The target is a DUF1033 family protein from Macrococcus.

Target sequence: MFQIKIMRADYEGWWLFEDWQEKVVLTKTFETRAEFMAGYQKQLIDLRQQYPNEVIGKYNIHAFYKNCELEFCEECDEDVQIYHSVIPLENGDVLQDGKLCKCIN

Starting nanobody, numbered sequentially along the chain: QVQLQESGGGLVQAGGSLRLSCAKSGRNVKIYIMGWFRQAPGKEREFVAAINASGGSTNYADSVKGRFTILRDKGMNTAYLQMNSLEPEDTAVYYCAAVDVTRSSEGGISFWGQGTQVTVSS

Computed backbone of the complex, before any changes:
């Protein structure tokens, strides 16, 4: 079973802090690797149409943002950037860098 | 300019403990994530642990979970890595890393320390 989880947080998704699943706003589930790979690429294309900025970090996780989408961080005493990140999973485990590349085929 | 300085490395026997510290100095910038990475000879740098300022949430690499604990002070000026039940496979140079609240997230890490050697003898 493959999944894509879209999270909205004040950190990029590749940090995978223990609260990351509480930040998930959308989950898509796929039965086959082929359906998953097509859905993953479509999700990235759709987000690129909505957000002007995209960064890629650890585990080849993509995060999208708009400069003006900020939230106040009380512990930082500063506004921090909000990110929309695409988290790929296989059987409940986050796919790591290299594993996703092998999944493309 | 921001500097991160690691300390607390050294030689320890397997099963022992060490506590690493990382102190931020230089420009007064606000940090919202601090973390630890390590690199053994001939291997790529790998993630060990991270802690964020917002809520103090943590994440650990599977290889260290339950043995290592990341801590930070209230102002995110110092991070600690408590390393218990050390194994020879934990031998590496340990690097402190920090993410600045005011910087773009391009590349992820804003600042790196110079590293401290940890050696675990069998």
């Amino acid at each position: 079973m493959f999944q894509i989880k879209i999270m909205r947080a004040d950190y990029e998704g590749w940090w995978l802090f223990e609260d990351w699943q509480e930040k998930v706003v959308l989950t898509k589930t796929f039965e086959t690797r082929a359906e998953f790979m097509a859905g993953y690429q479509k999700q990235l294309i759709d987000l690129r149409q909505q957000y002007p900025n995209e960064v890629i970090g650890k585990y080849n996780i993509h995060a999208f943002y708009k400069n003006c989408e900020l939230e106040f961080c009380e512990e930082c005493d500063e506004d921090v950037q909000i990110y929309h990140s695409v988290i790929p999973l296989e059987n409940g485990d986050v796919l790591q860098d290299g594993k996703l590349c092998k999944c493309i085929n | 300019q921001v500097q991160l300085q690691e300390s607390g490395g050294g030689l320890v026997q397997a099963g022992g403990s060490l506590r690493l510290s990382c102190a931020k100095s230089g420009r007064n910038v606000k940090i919202y994530i601090m973390g630890w990475f390590r690199q053994a000879p001939g291997k790529e740098r790998e993630f060990v642990a991270a802690i964020n300022a917002s809520g103090g949430s943590t994440n650990y690499a599977d290889s260290v979970k339950g043995r290592f604990t990341i801590l930070r002070d209230k102002g995110m000026n110092t991070a600690y890595l408590q390393m218990n039940s050390l194994e020879p496979e934990d031998t590496a140079v340990y690097y402190c890393a920090a993410v600045d609240v005011t910087r773009s997230s391009e590349g992820g890490i804003s600042f790196w320390g110079q590293g401290t050697q940890v050696t675990v003898s069998s």

All structures and binding outcomes here are predictions, untested by experiment.

What does the mutation I33F do in the binder's CDR1?

Result: Predicted affinity is far lower, and the starting design remains the baseline. Ile33 rests against the target's Trp15 and Phe17, whereas the Phe33 variant cannot be placed on the target with confidence. The rigid ring may be too bulky for this site.

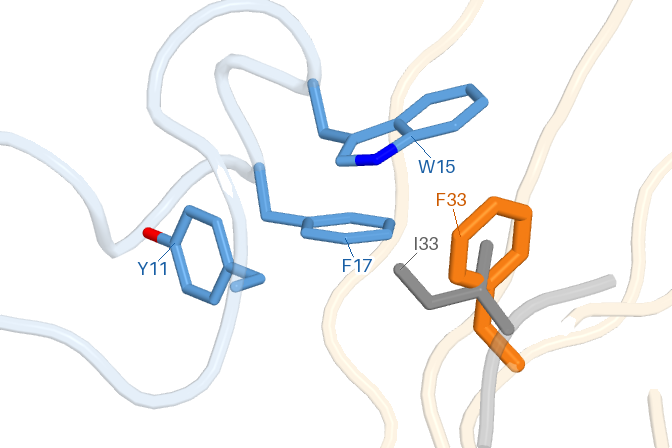
I33F with target Tyr11, Trp15 and Phe17, showing the old side chain in gray, the new one in orange and the target's residues in blue. These views use one predicted model apiece and draw its polar contacts as dashes; only those that persist from model to model count as bonds in the text.

How do V99I and T102R, both in CDR3, fare together?

Result: The prediction is about level with the baseline, so neither is kept. Ile99 meets target Trp15 just as valine does, and binder position 102 makes no lasting contact as either threonine or arginine. Binder Lys30 gains contact with target Glu78, to no apparent benefit.

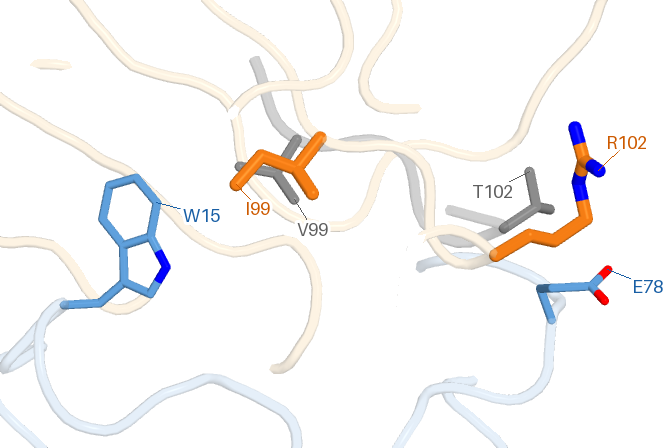
V99I and T102R with target Trp15 and Glu78.

What happens with Y32Q and I33N in CDR1?

Result: Predicted affinity is about the same, and the baseline stands. Gln32 trades tyrosine's hydrogen bond to target Glu12 for bonds to the backbone of Asp10 and Gln81. Asn33 keeps target Trp15, leaves Phe17, reaches Tyr11 and bonds to Glu12 and the Asp10 backbone. The binder shifts and loses contacts made by its Ser54, Thr58 and Val99, which may cancel the gains.

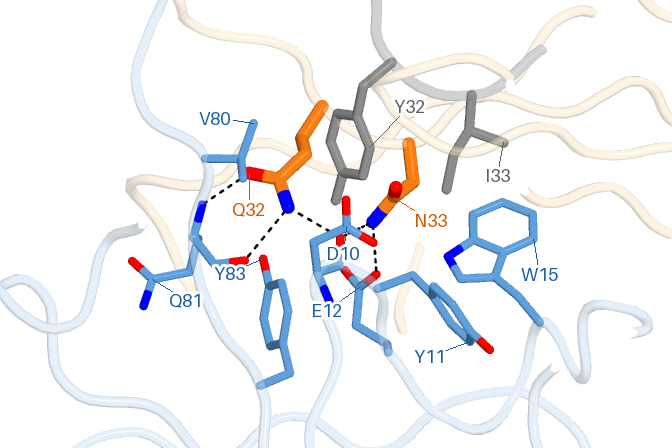
Y32Q and I33N with target residues including Asp10, Glu12, Trp15 and Gln81.

What comes of pairing K30M in CDR1 with T58H in CDR2?

Result: The variant comes out far behind in the prediction and is dropped. Met30 lies against target Glu78 but cannot make lysine's hydrogen bond to the Cys76 backbone. His58 preserves the backbone pairing with target Glu18 while losing threonine's additional bond to it. The binder also moves, parting its Val101 from target Cys76 and Glu78. Neither mutation can be blamed alone.

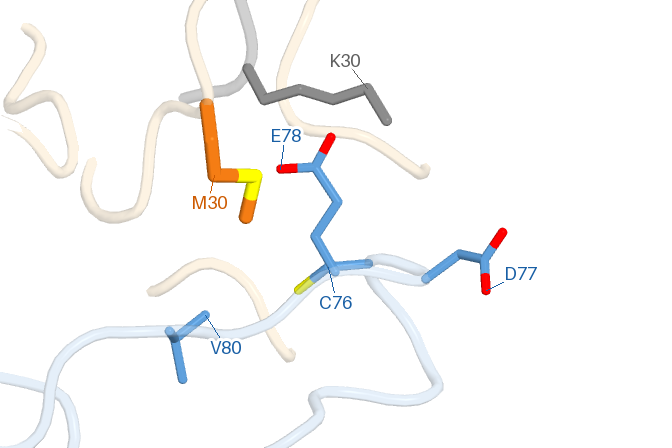
K30M with target Cys76, Asp77, Glu78 and Val80.

How does the binder respond to S54N in CDR2 and S105G in CDR3?

Result: This is a better predicted binder, and it becomes the baseline. Asn54 retains serine's hydrogen bond to target Asp10, and its longer side chain also reaches Cys73. Ser105 only grazes target Glu12, and Gly105 has no stable partner. Binder Tyr32 gains contact with target Val80. The added packing is a plausible cause, although glycine could contribute by freeing the loop.

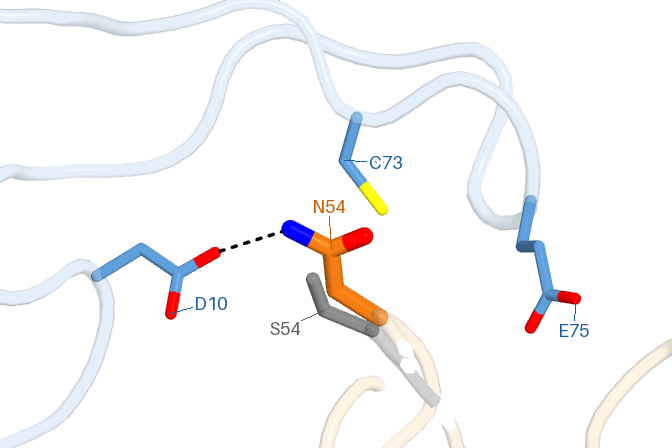
S54N with target Asp10, Cys73 and Glu75.

What is the effect of A50M in CDR2?

Result: The mutation is expected to hurt, so Ala50 stays. Both side chains touch target Trp15 and Phe17, and a new contact between binder Ser57 and target Asp19 does not rescue the variant. Alanine's methyl group may already fill the available space.

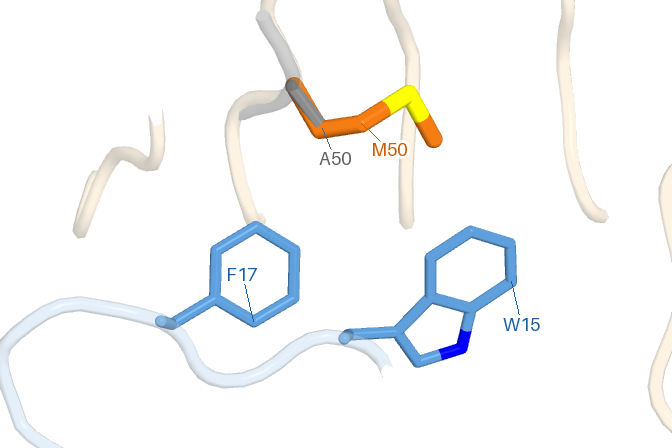
A50M with target Trp15 and Phe17.

How do the CDR2 mutations T58I and N59D compare with the baseline?

Result: They underperform badly in silico and are discarded. Ile58 holds target Glu18 through the backbone alone. Asp59 still touches target Leu16 and Phe17, but lacks the amide with which asparagine donates a hydrogen bond to the Trp15 backbone. It also brings negative charge toward an acidic target, a possible further penalty.

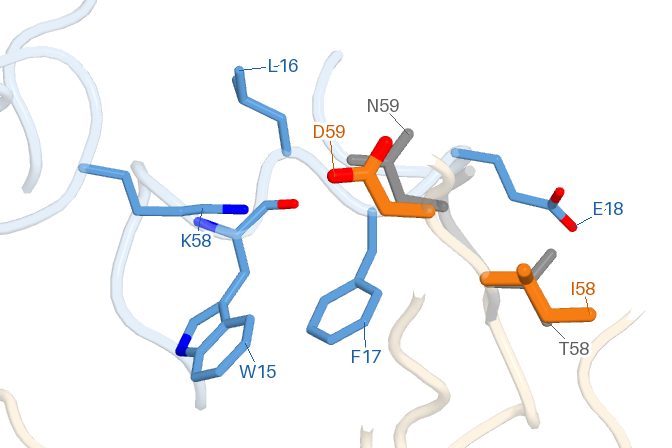
N59D and T58I with target Trp15, Leu16, Phe17, Glu18 and Lys58.

What follows from N52M in CDR2 together with I109T in CDR3?

Result: Predicted affinity is lower, and the baseline is unchanged. Met52 adds target Tyr11 to the existing Phe17 contact. However, the smaller, more polar Thr109 loses isoleucine's hold on target Trp15, and binder Tyr32 leaves target Val80. These losses may outweigh whatever methionine offers.

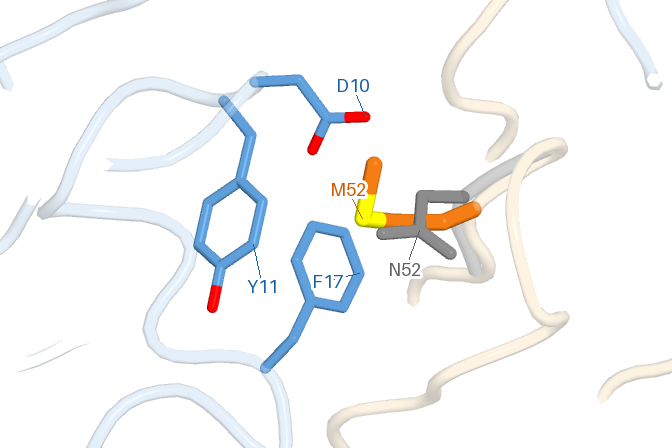
N52M with target Asp10, Tyr11 and Phe17.

What if Y32K is combined with N59M?

Result: The pair makes little difference in silico and is not adopted. In this baseline, Tyr32 hydrogen-bonds to target Asp10 and lies against Cys76 and Val80. Lys32 instead forms a salt bridge with target Glu12, while binder Arg103 loses its own. Met59 keeps target Leu16 and Phe17 but gives up the Trp15 backbone bond. A new salt bridge from binder Lys30 to target Asp77 may help balance the losses.

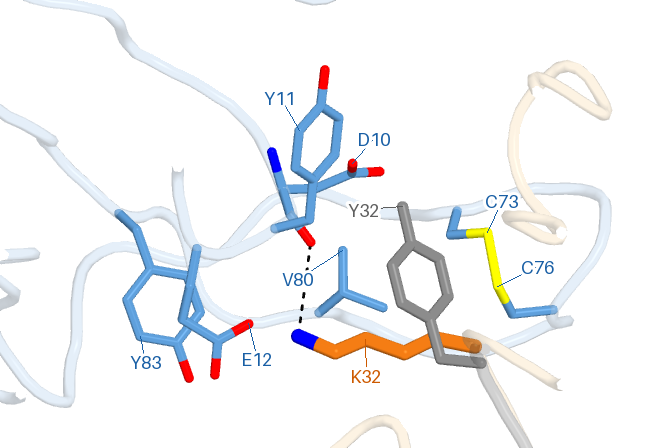
Y32K with target residues including Asp10, Glu12, Cys76 and Val80.

How does a variant with I33V and N59W perform?

Result: It is a far poorer predicted binder and is set aside. No reliable placement emerges, so there are no new contacts to examine. Valine trims a side chain that meets target Trp15 and Phe17, while tryptophan puts a large ring in place of a small amide beside the same patch. Either could spoil the fit.

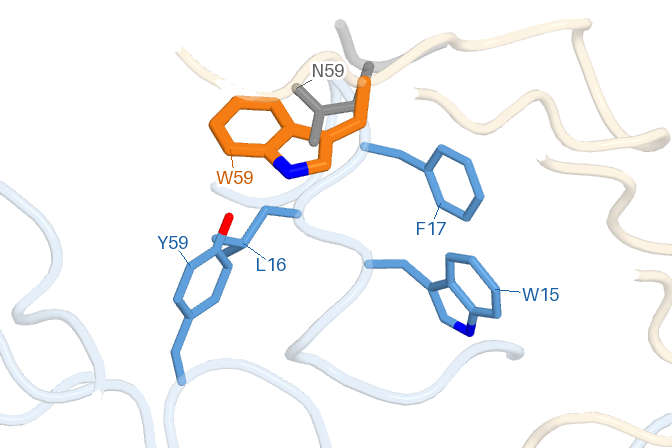
N59W with target Trp15, Leu16, Phe17 and Tyr59.

What does N59F do on its own?

Result: It is expected to hurt greatly, and Asn59 is retained. Phe59 touches target Trp15, Leu16 and Phe17 but cannot bond to the Trp15 backbone, and new contacts from binder Tyr32 to target Glu78 do not compensate. Since the Met59 variant lacks that backbone bond too and holds level, the ring's bulk or rigidity probably matters as well.

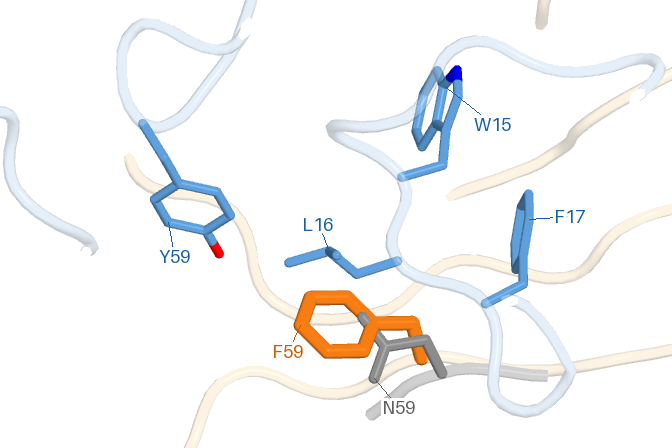
N59F with target Trp15, Leu16, Phe17 and Tyr59.

How does I33F fare with Asn54 and Gly105 in place?

Result: It again comes out far behind in the prediction, so Ile33 stays. This time Phe33 does settle against target Trp15 and Phe17, but binder Val99 loses touch with that tryptophan. The larger ring seems to disturb the neighbouring packing.

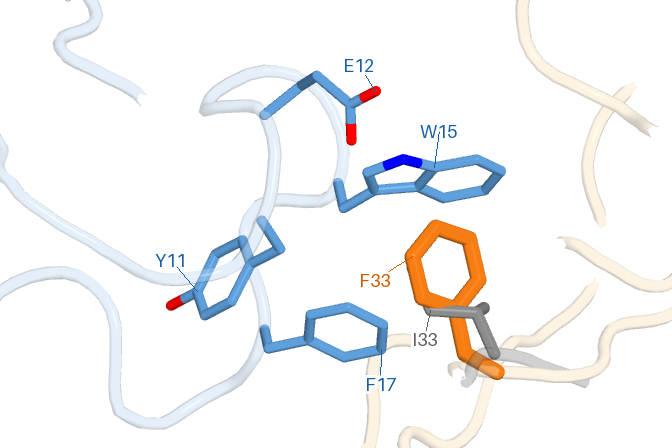
I33F with target Tyr11, Glu12, Trp15 and Phe17.

What happens when T58A accompanies the CDR3 mutation G108Y?

Result: Predicted affinity is essentially unchanged, and neither is carried forward. Ala58 keeps only the backbone pairing with target Glu18, which suggests that threonine's extra bond is dispensable. Gly108 skims target Trp15, whereas Tyr108 finds no consistent partner. Binder Ser104 and Gly105 gain hydrogen bonds to target Tyr83, while binder Arg103 loses its salt bridge to target Glu12.

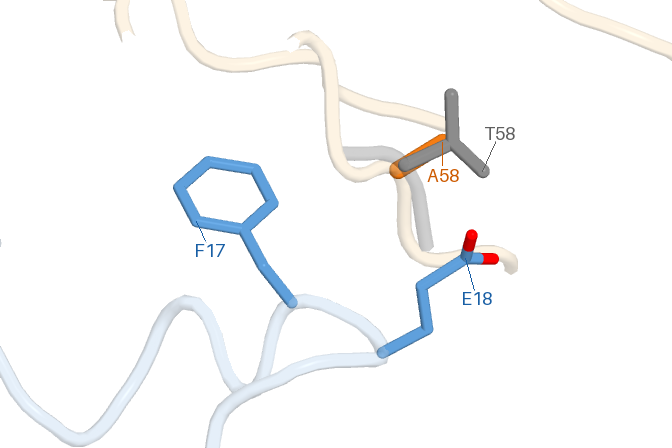
T58A with target Phe17 and Glu18.

What is the combined effect of Y32H and N54S?

Result: The variant underperforms in silico, leaving the baseline in place. His32 engages target Glu12 in place of Asp10, Cys76 and Val80. Ser54 only brushes target Asp10 and Cys73, without asparagine's hydrogen bond. The binder shifts, and its Arg72 and Arg103 lose their salt bridges to target Glu75 and Glu12, respectively. Asn54 may help anchor the pose, though this pair does not isolate it.

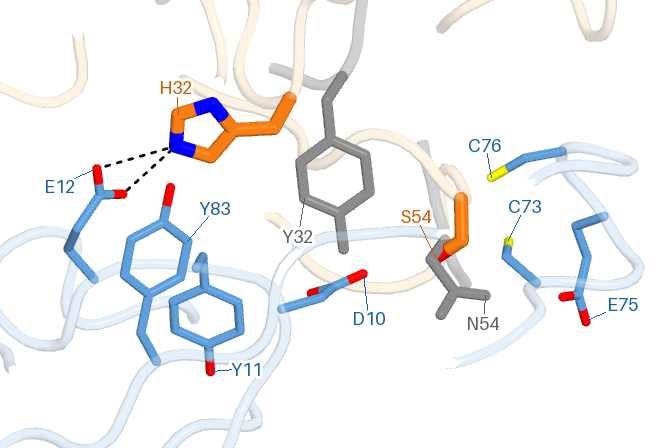
Y32H and N54S with target residues including Asp10, Glu12, Cys73 and Glu75.

How does N52I compare with the baseline?

Result: Predicted affinity is higher, and Ile52 joins the baseline. Asparagine touches only target Phe17, while isoleucine reaches Tyr11 as well. A branched hydrocarbon probably suits these aromatic rings better than a polar amide. Met52 reaches the same residues, so that variant's deficit may stem from I109T or from methionine's different shape.

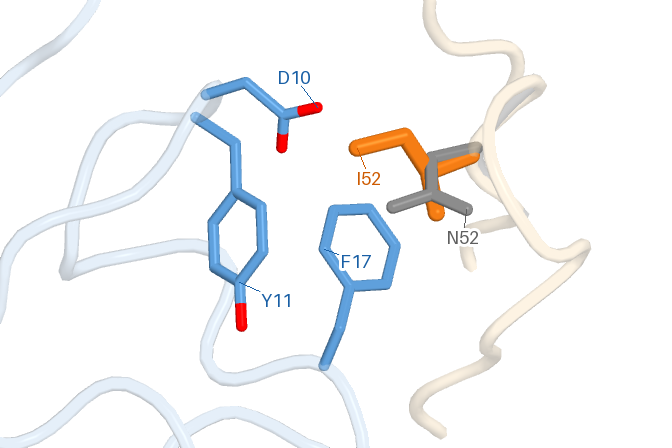
N52I with target Asp10, Tyr11 and Phe17.

What does R103Y change in CDR3?

Result: It gives a poorer predicted binder, and Arg103 remains. Arginine forms a salt bridge with target Glu12, bonds to the Asp10 backbone and leans on Tyr83. Tyr103 manages only a glancing contact with target Tyr83. Reach and positive charge appear valuable beside these acidic residues.

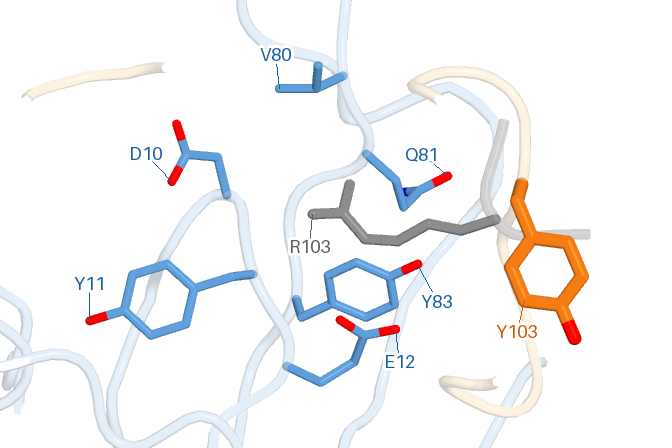
R103Y with target residues including Asp10, Glu12 and Tyr83.

What is the effect of Y32F?

Result: The variant ties with the baseline in the prediction and is not kept. Phe32 maintains the packing against target Asp10, Cys73, Cys76 and Val80, but without a hydroxyl it loses the hydrogen bonds to Asp10. Those bonds apparently add little, perhaps because they merely replace bonds to water.

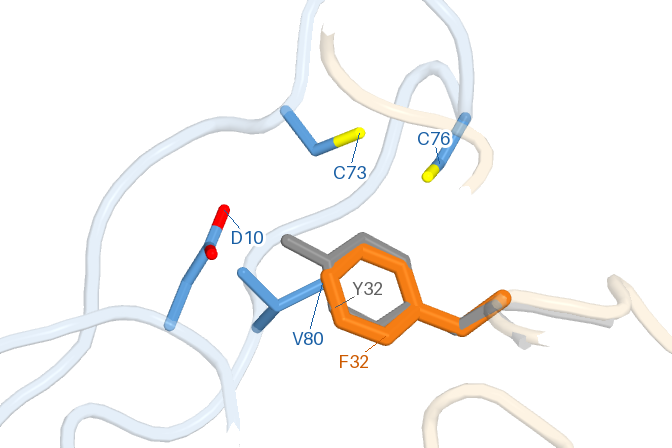
Y32F with target Asp10, Cys73, Cys76 and Val80.

How does Y32H fare by itself?

Result: It outperforms the baseline in silico and replaces it. His32 stays against target Asp10 and Val80, giving up tyrosine's hydrogen bonds and its contacts with Cys73 and Cys76. Binder Lys30 also loses its bond to the target's Cys76 backbone. The contacts do not explain the gain. The earlier His32 variant has Ser54 and Asn52, so its different outcome may reflect those residues.

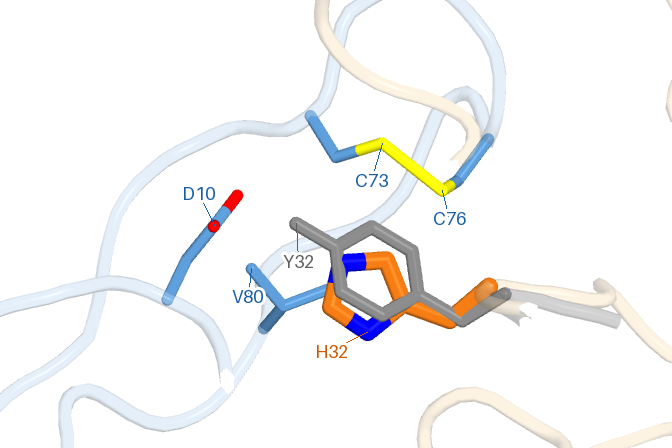
Y32H with target Asp10, Cys73, Cys76 and Val80.

What do I52T and S57V do together in CDR2?

Result: They come out behind in the prediction and are dropped. Thr52 keeps target Phe17 but no longer reaches Tyr11. Val57 touches target Phe17, Glu18 and Asp19, yet lacks serine's hydrogen bonds to Glu18 and Asp19. Binder Arg72 also loses its salt bridge to target Glu75. These losses seem to outweigh new contacts made by binder His32 and Phe47.

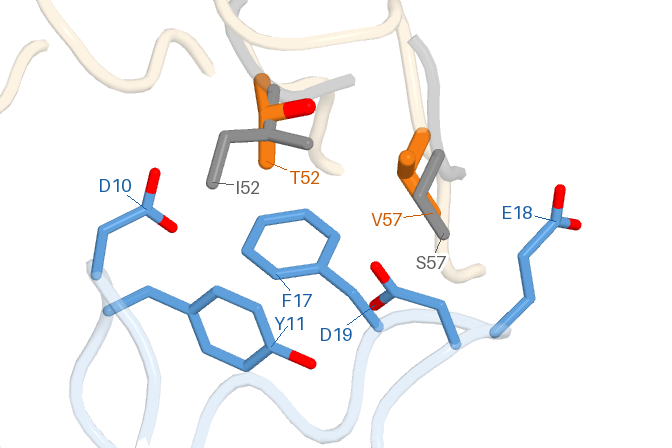
S57V and I52T with target Asp10, Tyr11, Phe17, Glu18 and Asp19.

The best design overall carries Y32H, N52I, S54N and S105G. It is a far better predicted binder than the starting nanobody, and its interface is modelled with confidence.

Final sequence: QVQLQESGGGLVQAGGSLRLSCAKSGRNVKIHIMGWFRQAPGKEREFVAAIIANGGSTNYADSVKGRFTILRDKGMNTAYLQMNSLEPEDTAVYYCAAVDVTRSGEGGISFWGQGTQVTVSS

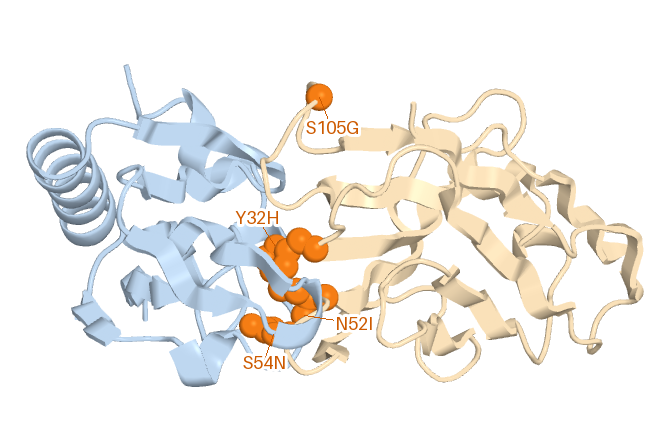
The final complex, with the target in pale blue, the binder in pale orange and the side chains that differ from the start as orange spheres.

The predictions favor a binder that covers the target's Tyr11, Trp15 and Phe17 with compact hydrophobic side chains: Ile33, Ala50, Ile52, Val99 and Ile109. Isoleucine at binder position 52 is the clearest gain on this patch, while extra bulk, as phenylalanine at 33 or methionine at 50, is expected to hurt.

Around that core, they favor small polar residues in CDR2. Binder Asn54 bonds to target Asp10, Ser57 to target Glu18 and Asp19, and Asn59 to the target's Trp15 backbone, while binder position 58 pairs with target Glu18 through its backbone with every side chain tried. Positive charge appears to suit the target's Glu12 and Glu75, which meet binder Arg103 and the framework's Arg72. At binder position 32, histidine is preferred to tyrosine or phenylalanine when Ile52 and Asn54 are present. The predictions argue against large rings at binder position 59 and against exchanging Arg103 for tyrosine. With less certainty, because the mutations come in pairs, they also discourage aspartate at 59 and threonine at 52 or 109.